Client: This site sets acidic side chains, which need polar partners, beside small residues that offer little to pack against. How does a binder cover both?

The target is a DUF4333 domain-containing protein from Pseudonocardia: MTTSHPRLRAALLLAGAAGLTLLTACGTSAPADAVEQQIVSQLGAATADCPDDLDGTVGAVLTCSATDATGSFDVTVTVTSLTGSDIAFDMERVS

The starting minibinder is: QMFPQFLLRLTRLIKRAAKEKSEETYKEVKEEGEKLLKEFLEENKDEEENHAEYLLILEAFMDFVKEKFGEYIFNVFKEIFEKLKAKLSQ

Structure prediction before any mutation:
């Protein structure tokens, strides 16, 4: 029995949430408001503002703004994979 | 949590105003924003313990809107901001 591979759901929910997915209605982009909702729910922001829809291309980057009680900060959203209509992405707060 | 959802919906109206820049759009987004504010205040009438935190967030949000979208767009929503601020200061 090996203990060097803890297949934990010890999700790497460190600086951002990995494995986030959004469904698209048509084409390969996620609506800006759907990404904003994820920033609020996953990073604990009070609100968020993305200037554009998230392009459904692996490696695409979108920089959004988020606001909490301390002020506003940038969030970098990066597309990590595509599965059918699902766009998987990471988010990271830029200090 | 109803406050983040209110701010997200309000942000969409602000972005629409900034994109379309027409008097008809300004009237529409202001009317829609007043409806959102009314609904939020009615549904959150009993959540006074969070008002101090919400007020800090609102001040940061107002600064963000003014800086990002400019004074003119900010002023389209100024009455909504002031009504909410007054309620949160009670």
């Amino acid at each position: 029995m090996t203990t060097s591979h803890p297949r934990l759901r010890a999700a790497l929910l460190l600086a951002g949430a990995a494995g986030l997915t959004l469904l698209t209605a048509c084409g390969t982009s996620a609506p800006a408001d759907a990404v904003e909702q994820q920033i609020v729910s996953q990073l604990g922001a009070a609100t968020a503002d993305c200037p554009d829809d998230l392009d459904g291309t692996v490696g695409a980057v979108l920089t959004c703004s988020a606001t909490d009680a301390t002020g506003s900060f940038d969030v970098t959203v990066t597309v990590t994979s595509l599965t059918g209509s699902d766009i998987a992405f990471d988010m990271e707060r830029v200090s | 949590q109803m406050f983040p959802q209110f701010l997200l919906r309000l942000t969409r109206l602000i972005k629409r105003a900034a994109k379309e820049k027409s008097e008809e759009t300004y009237k529409e987004v202001k009317e829609e924003g007043e409806k959102l504010l009314k609904e939020f205040l009615e549904e959150n009438k009993d959540e006074e313990e969070n008002h101090a935190e919400y007020l800090l967030i609102l001040e940061a949000f107002m600064d963000f809107v003014k800086e990002k979208f400019g004074e003119y767009i900010f002023n389209v929503f100024k009455e909504i901001f002031e009504k909410l601020k007054a309620k949160l200061s009670q």

Consultant: It lays its first and third helices against the target's helix and strands. All structures and binding changes here are computed predictions, unconfirmed by measurement. Every substitution is in the binder, and each mutant is compared with the baseline, the best design so far.

Client: Thr11 packs against the target's Asp49. With threonine 11 to arginine, does the binder hold on as well as before?

Consultant: No, it is predicted to hold on less well, and no reliable pose emerges. An acid is nearby, but arginine may be too long for this space.

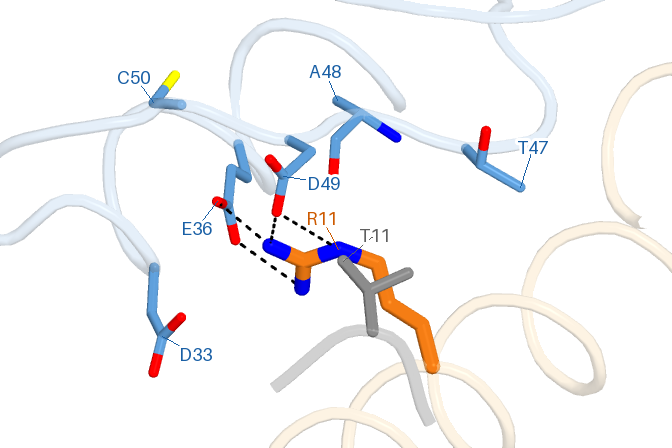
Threonine 11 to arginine near the target's Glu36 and Asp49, with the old side chain gray, the new one orange and target residues blue. The close-ups each come from a single predicted structure, whose polar contacts are dashed; only those that persist from model to model count as bonds in the text.

Client: Arg12 rests against the target's Asp33. What's the outcome of arginine 12 to serine?

Consultant: No meaningful shift is predicted, so Arg12 stays. Serine makes no lasting contact, while the binder's Ala60 and Phe64 pick up the target's Gly71 and Ser72, respectively. The arginine contact seems dispensable.

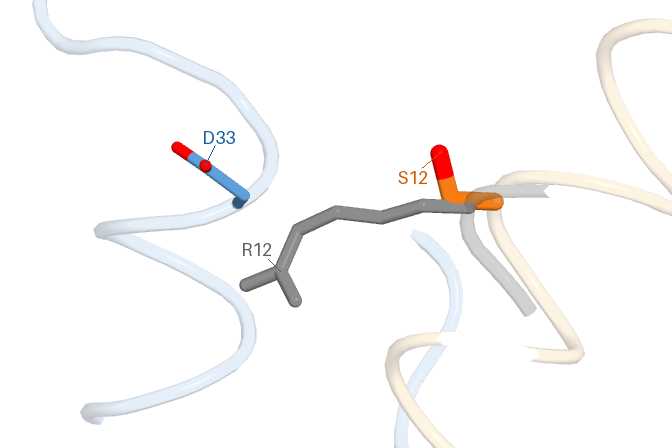
Arginine 12 to serine beside the target's Asp33.

Client: Ile57 packs on the target's Ala46 and Ala69. Could isoleucine 57 to methionine cost some grip?

Consultant: Yes, the predicted grip loosens, and the binder's placement becomes uncertain. Two small alanines may suit a compact, branched partner better than a long, flexible one.

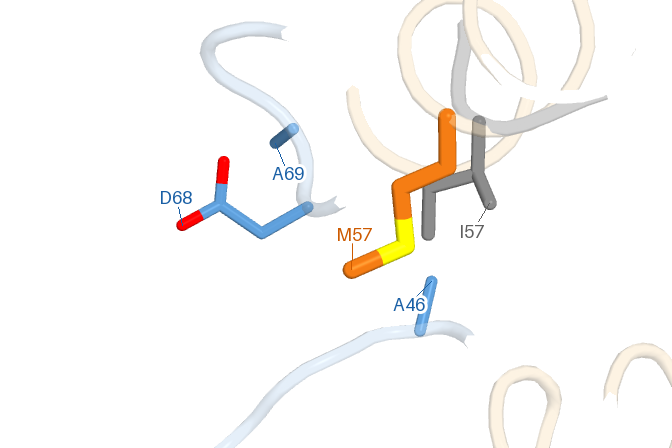
Isoleucine 57 to methionine near the target's Ala46 and Ala69.

Client: Phe69 only grazes the target's Asp49. How does phenylalanine 69 to histidine stack up against the baseline?

Consultant: Far ahead in predicted binding, so it becomes the baseline. His69 hydrogen-bonds to Asp49, probably giving the carboxylate a partner that phenylalanine cannot supply. The binder's Ala60 and Phe64 also reach the target's Gly71 and Ser72, but those contacts brought no gain in the Ser12 mutant.

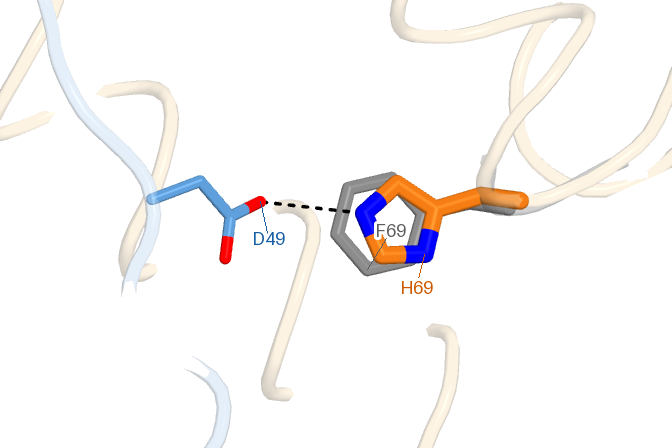
Phenylalanine 69 to histidine beside the target's Asp49.

Client: Ala60 now sits on the target's Gly71. Does binding survive alanine 60 to valine intact?

Consultant: No, it is predicted to weaken. Valine adds contact with the target's Thr67, and the binder's Phe64 trades Ser72 for Thr67. The extra bulk may nudge the helix out of its close fit.

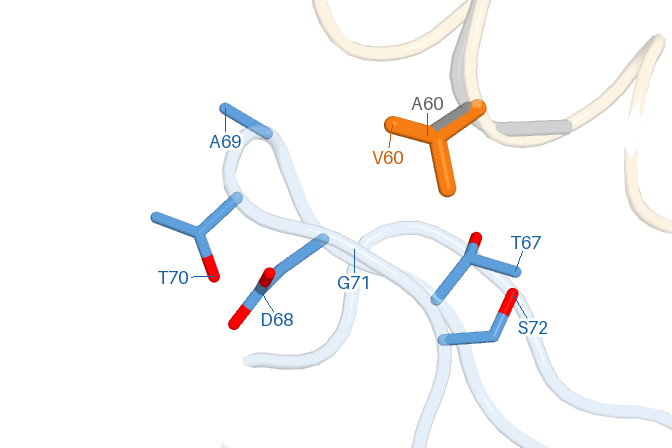
Alanine 60 to valine near the target's Thr67, Gly71 and Ser72.

Client: Leu56 lies against the target's Ala69. Does the leucine 56 to isoleucine mutant hold on as well?

Consultant: No, far less well in the prediction. Isoleucine still touches Ala69, but the binder's Ala60 loses Gly71. Branching nearer the backbone may shift the helix, though the contacts hardly explain so large a drop.

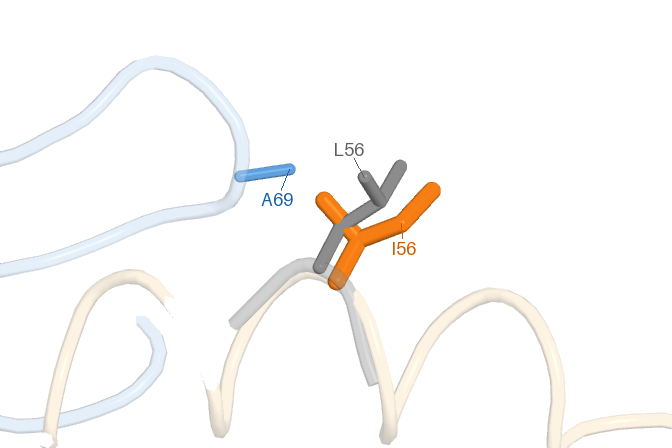
Leucine 56 to isoleucine beside the target's Ala69.

Client: Lys15 forms salt bridges with the target's Glu36 and Asp49 and hydrogen-bonds to the Cys50 backbone. What comes of lysine 15 to alanine?

Consultant: A large predicted reduction, with no dependable pose. Alanine can make none of those bonds, which probably leaves the two acids short of a countercharge.

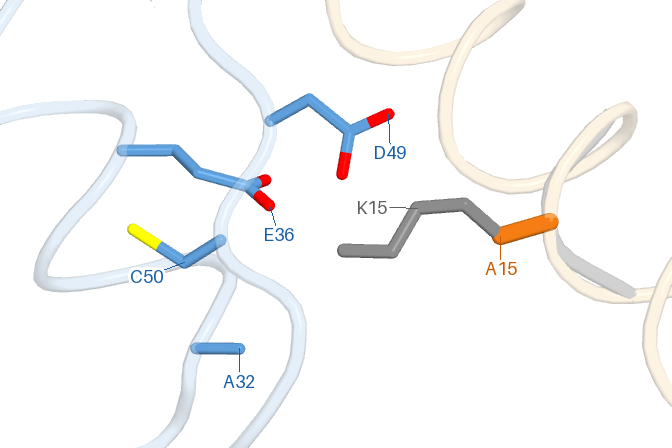
Lysine 15 to alanine, overlaid on the earlier design's pose, near the target's Glu36, Asp49 and Cys50.

Client: Leu7 packs on the target's Thr47. Could leucine 7 to valine loosen the grip?

Consultant: Yes, the modelled grip loosens sharply, and the binder finds no clear position. Valine is also hydrophobic but may be too short to reach the strand.

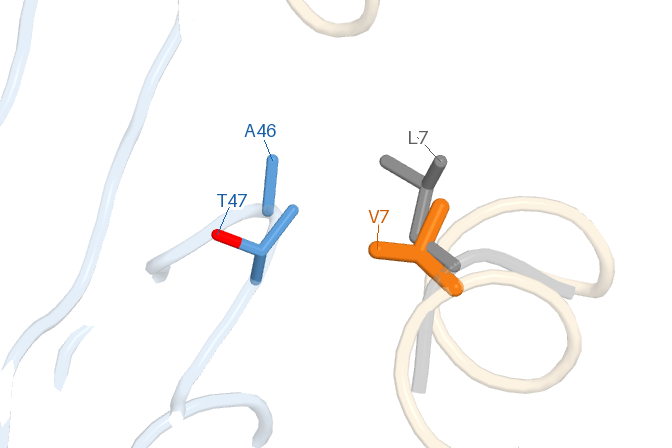
Leucine 7 to valine near the target's Ala46 and Thr47.

Client: Phe61 also leans on the target's Thr47. Where does phenylalanine 61 to asparagine stand against the baseline?

Consultant: Far behind, by prediction, and without a trustworthy pose. A small polar amide probably cannot replace the ring's broad nonpolar face.

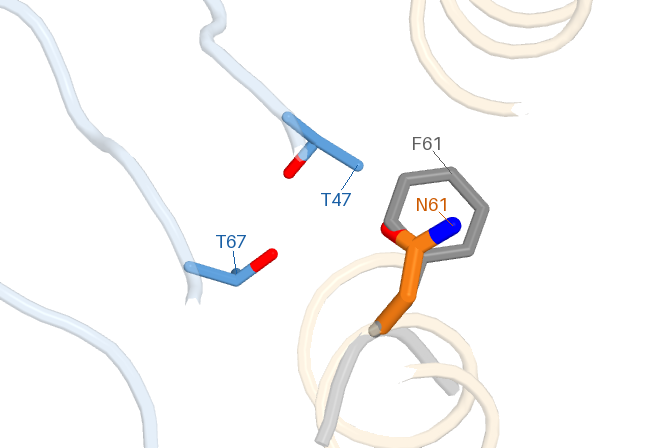
Phenylalanine 61 to asparagine near the target's Thr47 and Thr67.

Client: At that same Thr47 contact, does binding survive phenylalanine 61 to serine?

Consultant: No, it is expected to weaken greatly, again with the pose unresolved. Serine is smaller still and may leave a gap over Thr47.

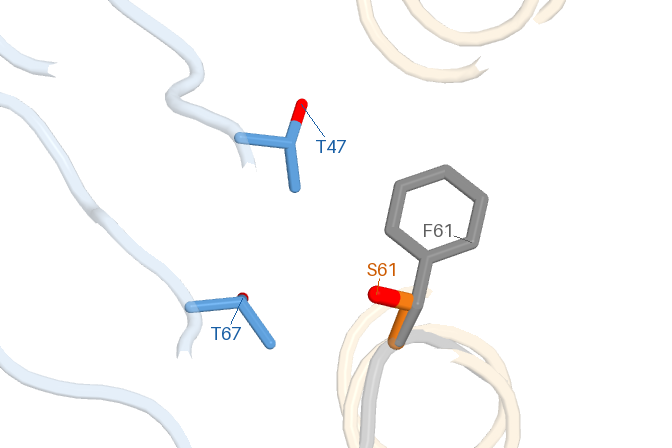
Phenylalanine 61 to serine, overlaid on the earlier design's pose, near the target's Thr47 and Thr67.

Client: Back to Ala60, on the target's Gly71. Does the alanine 60 to threonine mutant hold on as well?

Consultant: No, its predicted hold is weaker. As with valine, the new side chain reaches the target's Thr67, and the binder's Phe64 moves there from Ser72. The binder's Leu8 also loses Thr47 and Ala48 while gaining Glu36. Valine and threonine share a branched shape, so crowding seems likelier than polarity as the cause.

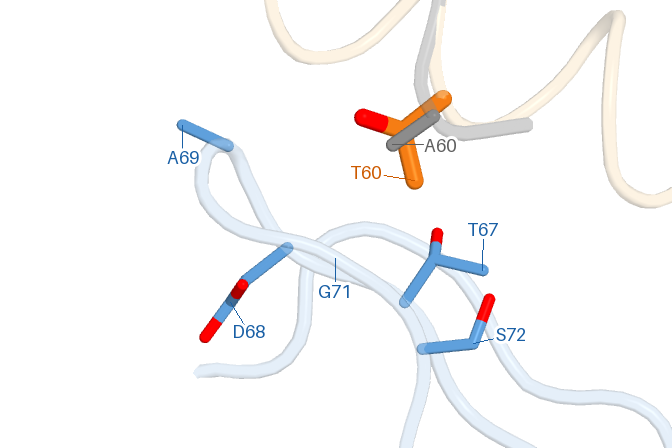
Alanine 60 to threonine near the target's Thr67, Gly71 and Ser72.

Client: His69 hydrogen-bonds to the target's Asp49. What's the outcome of histidine 69 to tyrosine?

Consultant: A predicted improvement, and Tyr69 joins the baseline. The same target residue accepts its hydrogen bond, so the contacts alone don't explain the gain. The hydroxyl may meet the carboxylate at a better distance or angle.

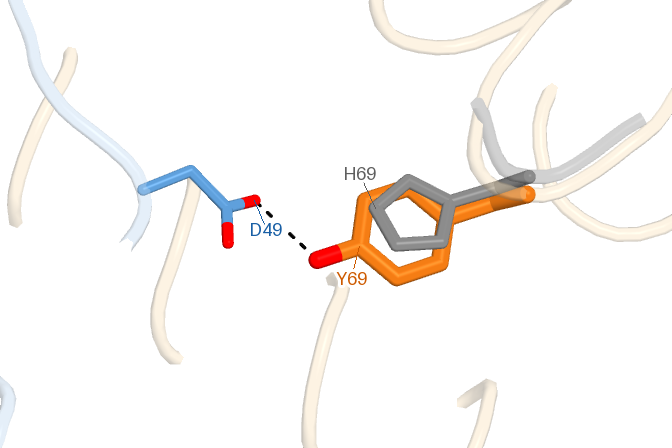
Histidine 69 to tyrosine beside the target's Asp49.

Client: Returning to Phe61 on the target's Thr47, could phenylalanine 61 to leucine cost grip?

Consultant: Yes, a great deal in the prediction, and no convincing pose remains. Leucine is nonpolar yet fares like asparagine and serine, which suggests the ring's size and flat shape matter.

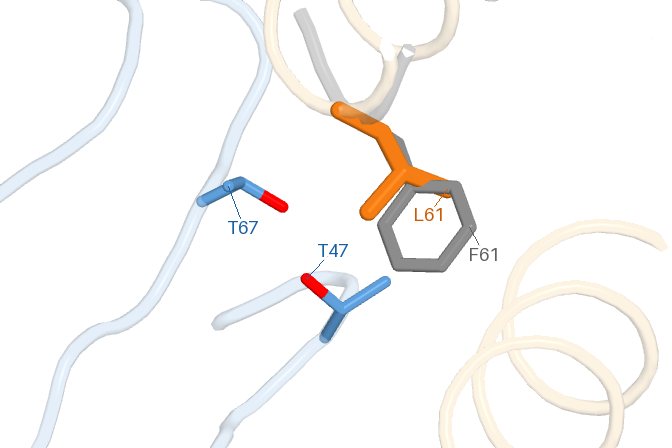
Phenylalanine 61 to leucine near the target's Thr47 and Thr67.

Client: Pro4 packs on the target's Val40. How does proline 4 to serine compare with the baseline?

Consultant: It comes out ahead in predicted binding and is carried forward. Ser4 gives up Val40 and hydrogen-bonds to the backbone of the target's Ala46. Proline has no donor, so satisfying a backbone group on that strand plausibly outweighs the lost packing.

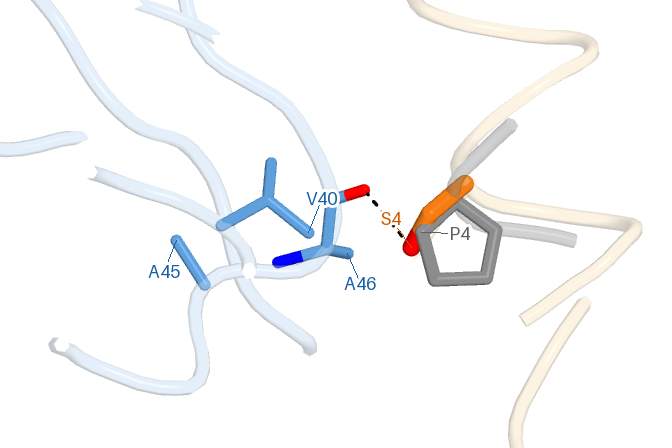
Proline 4 to serine near the target's Val40 and Ala46.

Client: Leu8 nestles among the target's Gln37, Val40, Thr47 and Ala48. Does binding survive leucine 8 to arginine intact?

Consultant: No, predicted binding falls steeply, with no settled pose. A long, charged side chain probably fits badly in this largely uncharged niche between helix and strand.

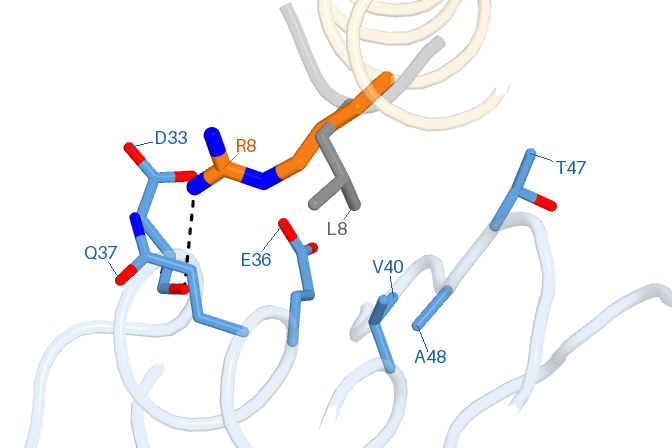
Leucine 8 to arginine among the target's Gln37, Val40, Thr47 and Ala48.

Client: In that same niche, does the leucine 8 to phenylalanine mutant hold on as well as the baseline?

Consultant: No, it is predicted to hold far less well, and its placement is also uncertain. Both replacements are bigger than leucine, so space may be the limit regardless of charge.

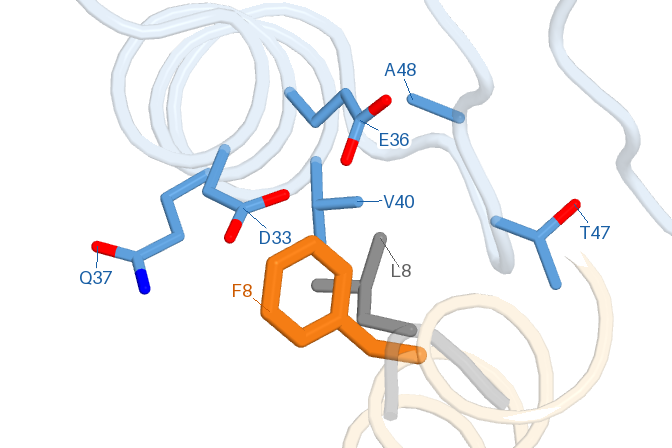
Leucine 8 to phenylalanine among the target's Gln37, Val40, Thr47 and Ala48.

Client: Lys15 still ties together the target's Glu36, Asp49 and Cys50 backbone. What's the outcome of lysine 15 to arginine?

Consultant: A predicted reduction. Arginine keeps both salt bridges and the backbone hydrogen bond, but the binder's Leu8 loses Gln37. Keeping the charge probably explains the milder loss than with alanine, while the bulkier tip may displace the helix.

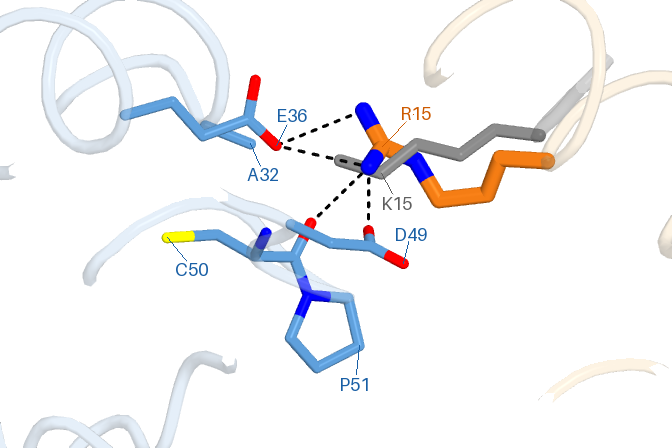
Lysine 15 to arginine near the target's Glu36, Asp49 and Cys50.

Client: Which design comes out best overall?

Consultant: The one carrying proline 4 to serine and phenylalanine 69 to tyrosine. It is predicted to bind far better than the start, with a confidently modelled interface.

Its sequence is: QMFSQFLLRLTRLIKRAAKEKSEETYKEVKEEGEKLLKEFLEENKDEEENHAEYLLILEAFMDFVKEKYGEYIFNVFKEIFEKLKAKLSQ

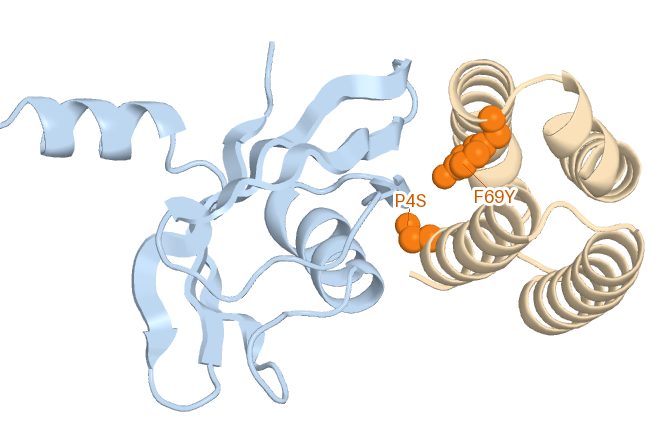
The final complex, with the target pale blue, the binder pale orange and the side chains that differ from the start as orange spheres.

Client: So what does this target want from a binder?

Consultant: At the acidic patch, the predictions favor lysine at binder position 15, bridging the target's Glu36 and Asp49, and a ring that can hydrogen-bond to Asp49 at position 69, tyrosine ahead of histidine. Thr11 is preferred to arginine there. Arg12 forms a salt bridge with the target's Asp33 in the final model, though serine did about as well in the starting design. At position 4, they favor serine bonding to the target's Ala46 backbone.

For packing, they favor the binder's Leu7 and Phe61 over the target's Thr47, Leu8 between helix and strand, Leu56 and Ile57 against the target's Ala69, and little Ala60 against Gly71. The binder's Gln5 and Phe64 also make contact, but no mutant tests them.

The predictions argue against shrinking positions 7, 15 or 61, enlarging 8, 11 or 60, and assuming that similar side chains are interchangeable at 15, 56 or 57. They reward adding hydrogen bonds to the target's strand while preserving the close fit around it.